# Mutating a minibinder against a DUF3081 domain-containing protein

The target was a DUF3081 domain-containing protein from Gammaproteobacteria.

Target sequence: MQNLIDAKLLLKVFGIIEQQGQAAITPVGNGFEFKGMQVATGFDGYDLYFFAAGMTLTLGFHQKYHLDATTEQQVDQFIQTLKKIAA

Starting binder sequence: SVVMDIKGFLELAVEFKNEGEKEALINATKIIIHAVAQLSEDELKEMKKEFSQDELKEILRLFERYAREAPGMGDEKALEKAKKLVEELINN

The predicted pose of the binder on its target:
């Protein structure tokens, strides 16, 4: 699972949403929204949160992520959303 | 270690710079800033050992770029602390 999404893609998508998106209120606080994904920075200043389609991805400082998806279809949907934004 | 995680993000930042990925570069730099600003004295000694002068100078250049390209991000205190610490590592 972790090898399907790398930190480079996540950092790119986060930057695109922050730059091109609109201000949004996310489950963890103020952030940005673009093309169906919300992002926010955690309280610690470097944990990154991504929200789409009812799923949450957290990218930690060690360049490891956790995605709370329960099915392969949900994982694939999240990945496609990331790729669409990064295109 | 935290120090080695910083080195990993420096490598990503250099890649983003070379690829022209400005937004990703800013995010990678922000992560490095906050990590350096929170280093203990022992971690700073480790960073001095594990980073070359060229790597430390690259970090400083990234911090100065961040200051120009991301003003008003609300992390100016962390940036100033991190910049001072890296300058001390370079000069001592």
């Amino acid at each position: 699972m972790q090898n399907l999404i790398d930190a480079k893609l996540l950092l790119k998508v986060f930057g695109i949403i922050e730059q091109q998106g609109q201000a949004a209120i996310t489950p963890v606080g103020n952030g940005f929204e673009f093309k169906g994904m919300q992002v926010a920075t955690g309280f610690d200043g470097y944990d990154l949160y991504f929200f789409a389609a009812g799923m949450t991805l957290t990218l930690g400082f060690h360049q490891k992520y956790h995605l709370d998806a329960t099915t392969e279809q949900q994982v694939d949907q999240f990945i496609q959303t990331l790729k669409k934004i990064a295109a | 270690s935290v120090v080695m995680d910083i080195k990993g993000f420096l490598e990503l930042a250099v890649e983003f710079k070379n690829e022209g990925e400005k937004e990703a570069l800013i995010n990678a730099t922000k992560i490095i800033i906050h990590a350096v600003a929170q280093l203990s004295e022992d971690e700073l000694k480790e960073m001095k050992k594990e980073f070359s002068q060229d790597e430390l100078k690259e970090i400083l250049r990234l911090f100065e770029r961040y200051a120009r390209e991301a003003p008003g991000m609300g992390d100016e205190k962390a940036l100033e602390k991190a910049k001072k610490l890296v300058e001390e590592l370079i000069n001592n």

All structures and binding effects described here were predicted by computation, and none should be taken as an experimental result.

## 1. A24E

The first candidate carried A24E and ranked lower than the starting design, which remained the reference. A24, on binder helix 2, had only grazed the target's L11 and K12. With glutamate there, the binder could not be placed reliably on the target. Despite the nearby lysine, a longer, charged side chain may have fitted poorly beside the leucine.

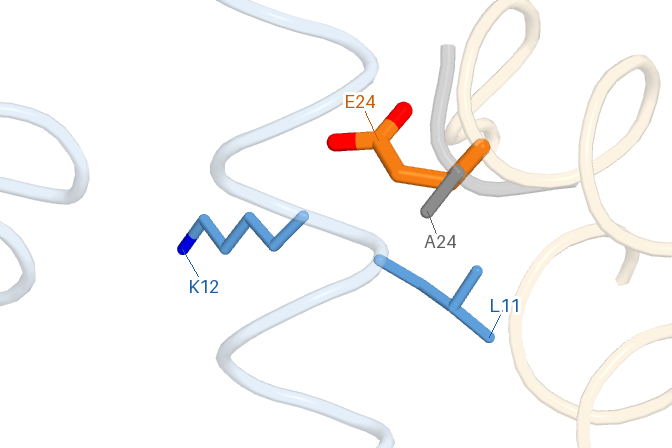
A24E near target L11 and K12, with the old side chain in gray, the new one in orange and target residues in blue. In every panel, a dashed line is a polar contact in that particular model; the text follows the consensus of the predictions, so the two can differ.

## 2. L12Q, E21W, H34M

Combining L12Q, E21W and H34M gave a lower-ranked candidate. In the reference, the binder's loop residue E21 formed a salt bridge with target K12. L12 on helix 1 lightly touched target A7, K8, L11 and Q63, while H34 on helix 2 brushed target G45 and Y46. No dependable binding mode emerged for the candidate. Tryptophan could not have kept the salt bridge, but any of the mutations might have been responsible.

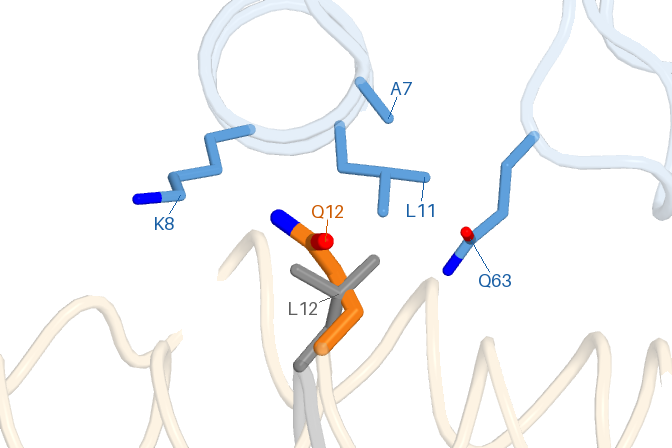
L12Q beside target A7, K8, L11 and Q63.

## 3. E23L, I31A

E23L and I31A, both on binder helix 2, together ranked lower than the reference. E23 had rested against target G15 and Q19, and I31 against the rings of target Y46 and F61. The new complex was too uncertain to read. Trimming isoleucine to alanine plausibly removed useful hydrophobic packing, although that effect was not separated from E23L.

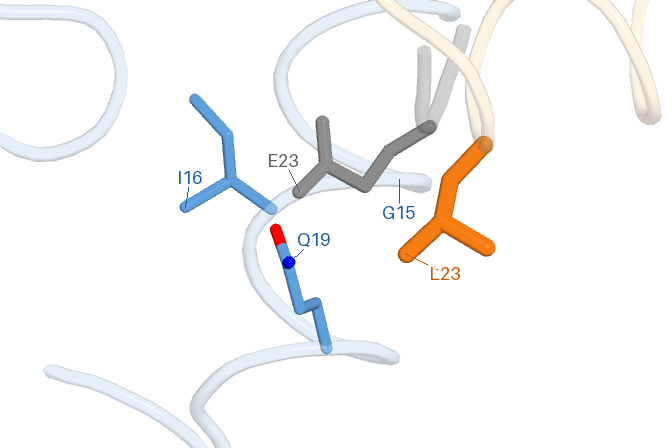
E23L with target G15, I16 and Q19.

## 4. F9M, I31N

With F9M and I31N, the design ranked lower. F9 on binder helix 1 had contacted target L11, F61 and Q63, and binder I31 had met the same F61 from helix 2. The candidate had no well-defined position on the target. Losing an aromatic ring, or bringing a polar amide into this greasy patch, could each have been costly.

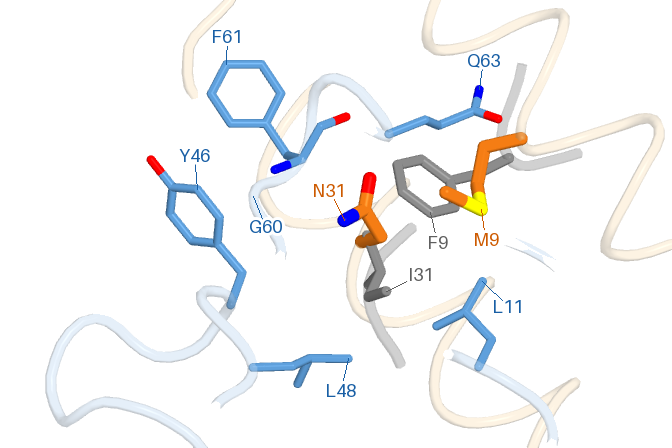
F9M and I31N among target L11, Y46, L48, G60, F61 and Q63.

## 5. D5R, A24W

The pairing of D5R with A24W ranked lower, so the starting design was still the reference. D5 on binder helix 1 had lain against target F61 and H62 and hydrogen-bonded to the histidine, while binder A24 sat near target L11 and K12. Both replacements were much larger, making crowding a possible cause, but there was no trustworthy complex in which to check.

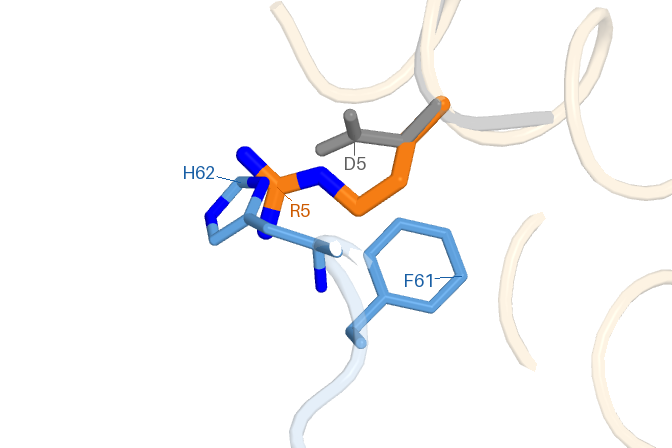
D5R near target F61 and H62, with the candidate superimposed on the earlier design's pose.

## 6. E15Q, E23Y, K30I

A candidate with E15Q, E23Y and K30I ranked about level with the reference and was not carried forward. On binder helix 1, Q15 traded a salt bridge to target K8 for a hydrogen bond. On helix 2, Y23 kept the packing against target G15 and Q19, while I30 gave up lysine's hydrogen bond to target T41 and only skimmed G45.

Elsewhere, binder L12 and H34 gained packing with target A7 and Y46, respectively, and binder D5 lost its packing with target F61. The gains and losses may have offset each other.

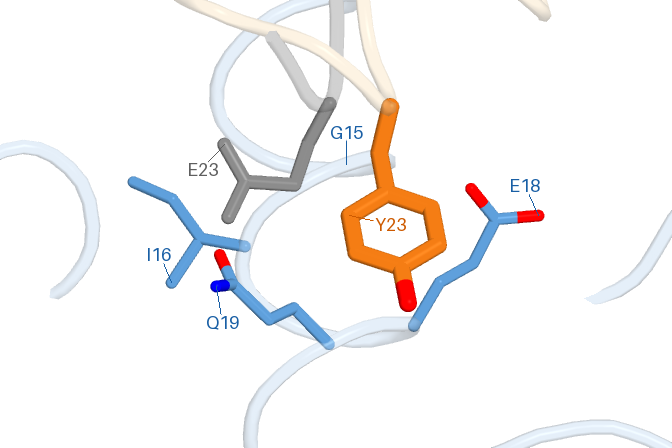
E23Y alongside target G15, I16, E18 and Q19.

## 7. D5N

D5N alone ranked higher and became the reference. The aspartate had contacted target F61 and H62, with a hydrogen bond to H62. Asparagine instead hydrogen-bonded to the backbone of target F61, and binder I31 gained contact with target L48. The two side chains are nearly the same size, but asparagine is neutral and can donate hydrogen bonds, which may have suited this target loop better.

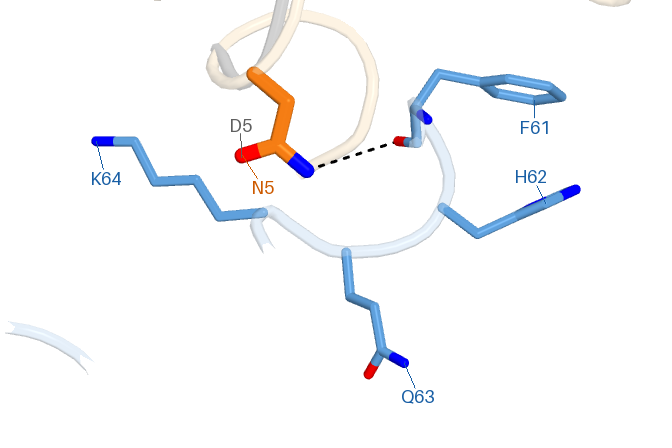
D5N with target F61, H62, Q63 and K64, the old binder superimposed on the new pose.

## 8. F16Y, I31Y

Adding F16Y and I31Y produced a candidate that ranked far lower. In the reference, F16 on binder helix 1 lay against target K8, L11 and K12, and binder I31 against target L48 and F61. No reliable arrangement was found after the change. Tyrosine may have been too bulky at position 31, or its hydroxyl awkward to bury at position 16.

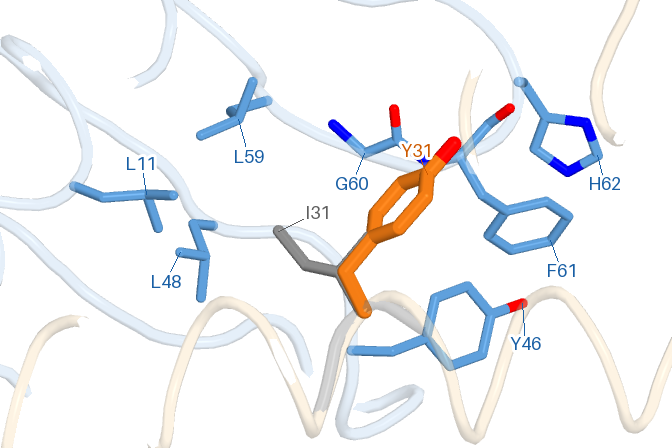
I31Y near target residues including Y46, L48 and F61, with the candidate superimposed on the earlier design's pose.

## 9. V2P, N5D, F16L

The helix 1 mutations V2P, N5D and F16L ranked lower as a group. Beforehand, binder V2 had made glancing contact with target F61, binder N5 had hydrogen-bonded to that residue's backbone, and binder F16 had covered target K8, L11 and K12. The candidate's placement was uncertain. Undoing the favorable D5N probably contributed, so the result said little about proline or leucine individually.

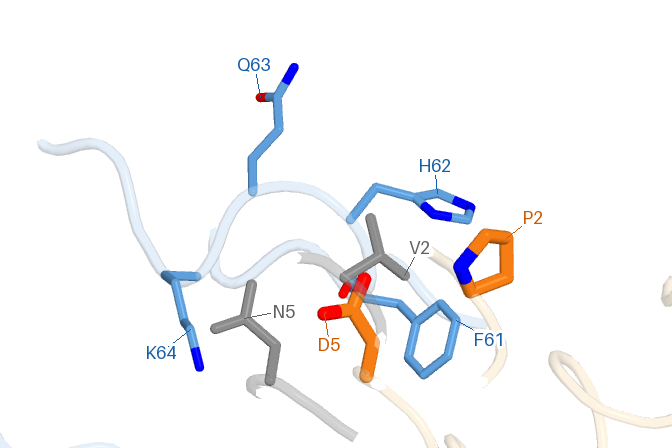
N5D and V2P beside target F61, H62, Q63 and K64.

## 10. F9W, A67R

F9W with A67R ranked higher, and both entered the reference. Binder F9 had been touching target L11 and L59. W9 contacted target L11, F61 and Q63 and hydrogen-bonded to the F61 backbone, something an indole NH can do and a phenyl ring cannot. Binder N5 and E21 gained packing with target H62 and K12, respectively, while binder I31 lost it with target L48.

Position 67, on binder helix 4, had no consistent target contact before or after. Tryptophan was therefore the likelier cause, though it was never tested alone.

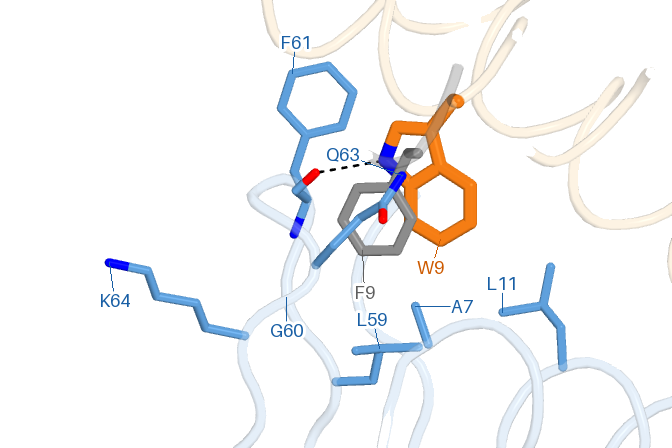
F9W among target residues including L11, L59, F61 and Q63.

## 11. L12W, E19W, E21Y

Introducing L12W, E19W and E21Y left the design ranked far lower. Binder L12 had leaned on target A7 and K8, while binder E19 on helix 1 and E21 in the following loop had formed salt bridges with target K8 and K12, respectively. The candidate yielded no convincing complex. Replacing acids beside those lysines, or adding so much aromatic bulk, could have explained the drop.

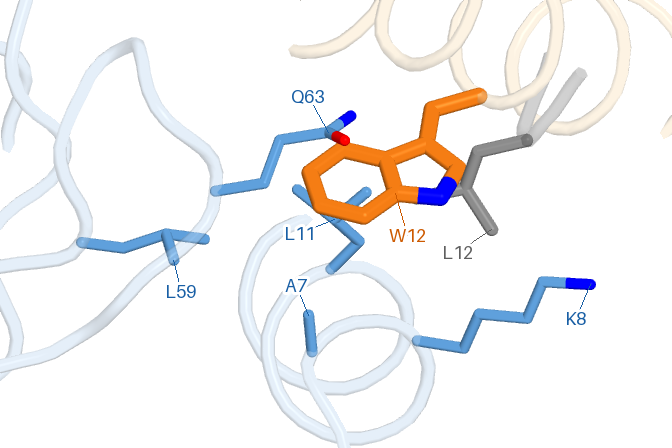
L12W with target A7, K8, L11, L59 and Q63.

## 12. V2M, E19Y, E23L

The candidate bearing V2M, E19Y and E23L ranked far lower than the reference. Binder V2 had contacted target F61, and binder E19 had paired with target K8. Binder E23 had lain against target G15 and Q19, close to the like charge of target E18. Any relief of that repulsion was apparently outweighed, perhaps by losing the salt bridge, but the new contacts could not be determined.

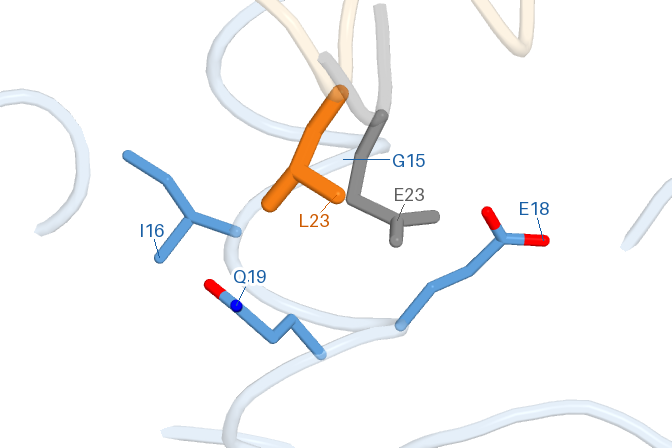
E23L near target G15, I16, E18 and Q19.

## 13. N5D, K30R

Together, N5D and K30R ranked lower. Binder D5 kept the packing with target F61 and H62 and added hydrogen bonds to the H62 side chain and backbone. Binder R30 formed a salt bridge with target E18, where K30 had lacked a stable partner. Binder H34 also reached target G45, and binder Q38 bonded to the backbone of target D44.

Binder W9, however, lost both its packing and its hydrogen bond with target F61, and took over contact with target A7 from binder L12. That weaker hold on the target loop may have outweighed the additions.

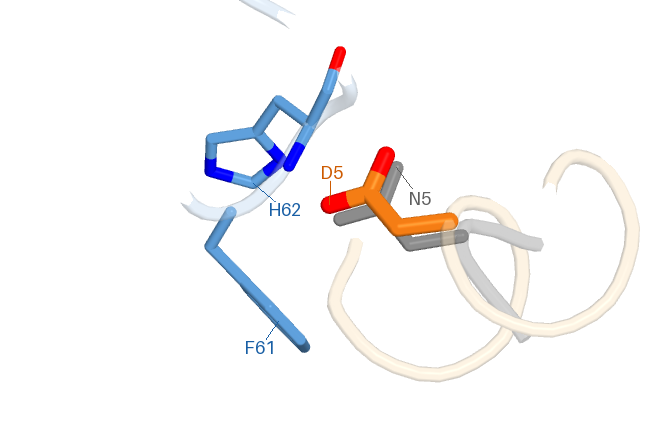
N5D next to target F61 and H62.

## 14. N5D

On its own, N5D ranked lower, supporting the preference for asparagine. Aspartate still lay against target F61 and H62 and added a hydrogen bond to H62. Binder K30 gained a salt bridge to target E18 and a hydrogen bond to target T41, and binder H34 met target G45. These contacts did not explain the outcome. One possibility was the cost of partly burying a charge at position 5.

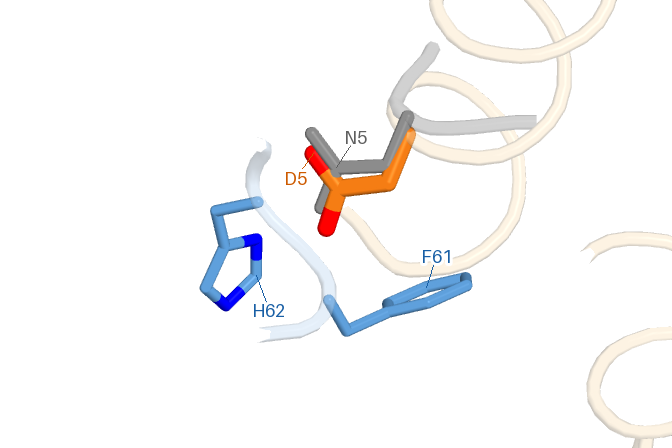
The N5D mutation with target F61 and H62.

## 15. F16Q

The single mutation F16Q ranked lower than the reference. Phenylalanine had covered target K8 and L11, whereas glutamine reached only K8. Binder L12 and E21 lost packing with target A7 and K12, respectively, although binder H34 gained it with target G45. A polar amide was plausibly a poorer match for a surface formed by leucine and the hydrocarbon stem of lysine.

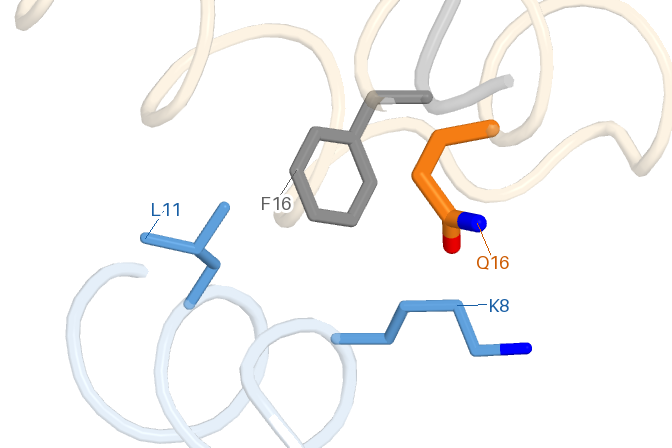
F16Q beside target K8 and L11.

## 16. V2K, N27Q, K30R

V2K, N27Q and K30R ranked higher together and were all carried forward. Binder K2 retained valine's contact with target F61. On helix 2, Q27 kept asparagine's hydrogen bond to target E18 and, being a methylene longer, also lay across target L11, F14 and G15. Binder R30 added a salt bridge to that same E18, where lysine had made no lasting contact.

Binder H34 also settled against target G45, and binder Q38 hydrogen-bonded to the backbone of target D44. Fuller engagement of helix 2 was a reasonable explanation, but no single mutation could be credited.

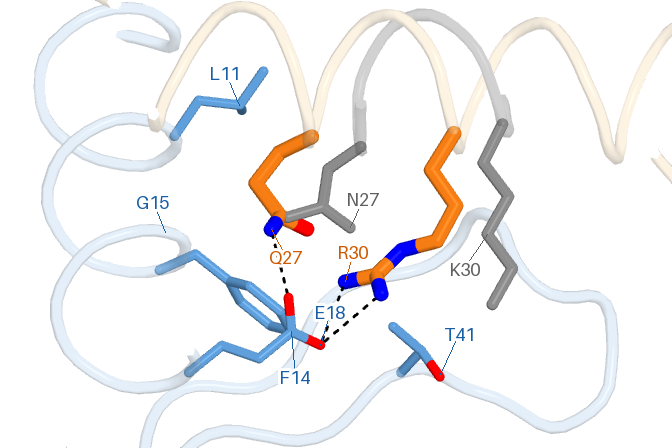
N27Q and K30R with target L11, F14, G15, E18 and T41.

## 17. F16S, A35K

With F16S and A35K, the candidate ranked far lower. Binder F16 had rested on target K8 and L11, and A35 on binder helix 2 had sat against target F61. The prediction no longer settled on a credible complex. Serine removed most of a hydrophobic side chain, and lysine put length and charge where a methyl group had fitted, so either could have disrupted the packing.

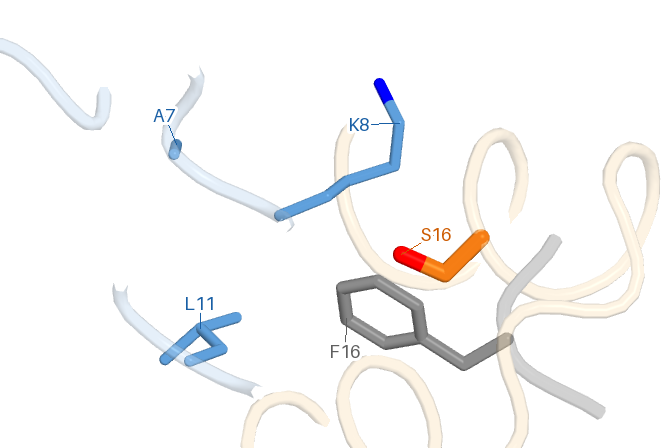
F16S near target A7, K8 and L11.

## 18. K2V, N5D, E64K

The combination of K2V, N5D and E64K ranked lower. Binder V2 touched target F61 as lysine had, and position 64 on binder helix 4 had no persistent target contact in either form. Binder D5 contacted and hydrogen-bonded to target H62 but no longer met F61. Binder W9 and I31 also lost contact with that phenylalanine, including the tryptophan's backbone hydrogen bond, though W9 gained target A7. Given its effect alone, N5D was the leading suspect.

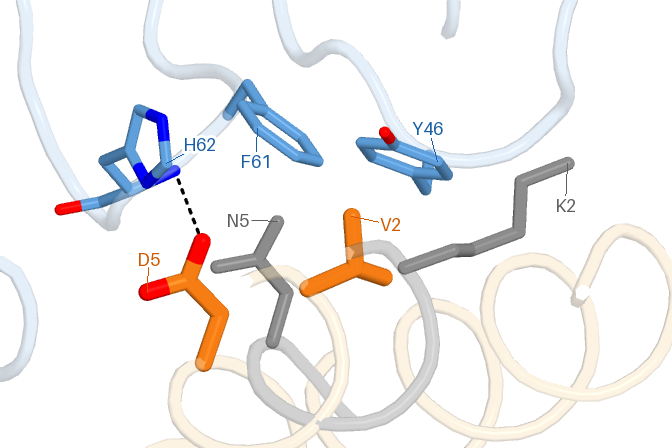
N5D and K2V alongside target Y46, F61 and H62.

## 19. F16L, H34F

F16L paired with H34F ranked far higher and became the reference. Binder L16 kept contact with target K8 but lost L11, and binder F34 lay against target G45 as histidine had. The contacts did not account for so large a gain, and neither mutation was isolated.

A nonpolar ring may have suited the flat surface at the glycine better than histidine did. Leucine made the same contact as the earlier glutamine at binder position 16, hinting that hydrophobic character mattered more there than reaching target L11.

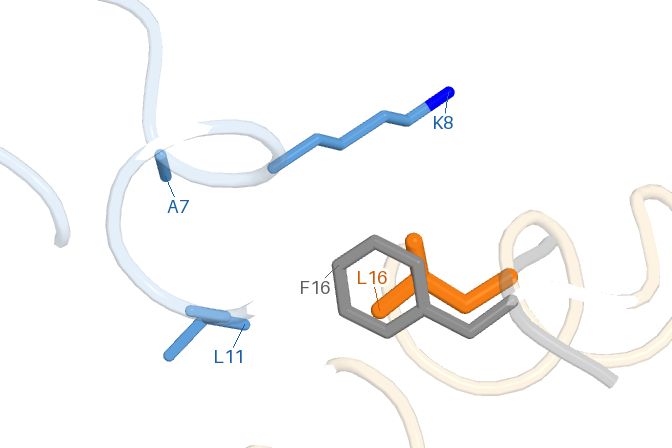
F16L with target A7, K8 and L11.

## The resulting design and what this target wanted

Candidate 19 was the best overall and ranked far higher than the start, with a confidently predicted interface. It carried V2K, D5N, F9W, F16L, N27Q, K30R, H34F and A67R.

Final binder sequence: SKVMNIKGWLELAVELKNEGEKEALIQATRIIIFAVAQLSEDELKEMKKEFSQDELKEILRLFERYRREAPGMGDEKALEKAKKLVEELINN

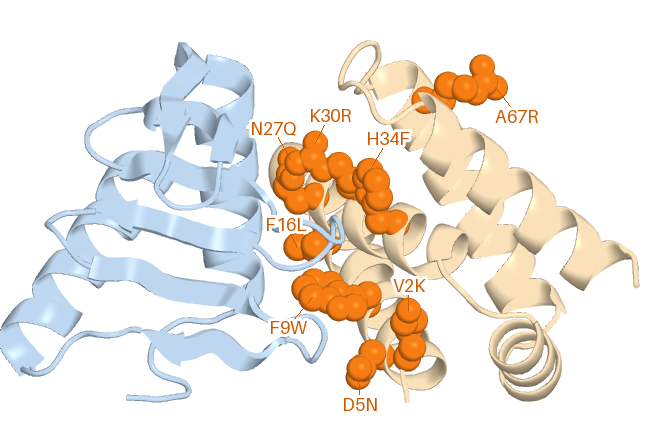
The whole final complex, with the target in pale blue, the binder in pale orange and side chains that differ from the start as orange spheres.

The predictions favored a binder that surrounded target F61, here using K2, N5, W9, I31 and A35. The clearest preference was for neutral asparagine over aspartate at binder position 5. Tryptophan at position 9 offered both packing and a hydrogen bond to the target backbone, while a medium aliphatic side chain at 31 and a small one at 35 fitted against target Y46 and F61.

Along the target helix, the favored designs matched charges: binder E15 and E19 with target K8, binder E21 with target K12, and binder R30, supported by the amide of Q27, with target E18. The best design also had nonpolar side chains at binder positions 12, 16 and 34, and kept alanine at 24.

The predictions argued directly against aspartate at binder position 5 and glutamate at 24, and against glutamine in place of phenylalanine at 16. Less certainly, because those mutations came in groups, they disfavored aromatics in place of binder E19 or E21, tiny, polar or bulky replacements for I31, and lysine at 35. Extra hydrogen bonds and salt bridges did not by themselves ensure better predicted binding.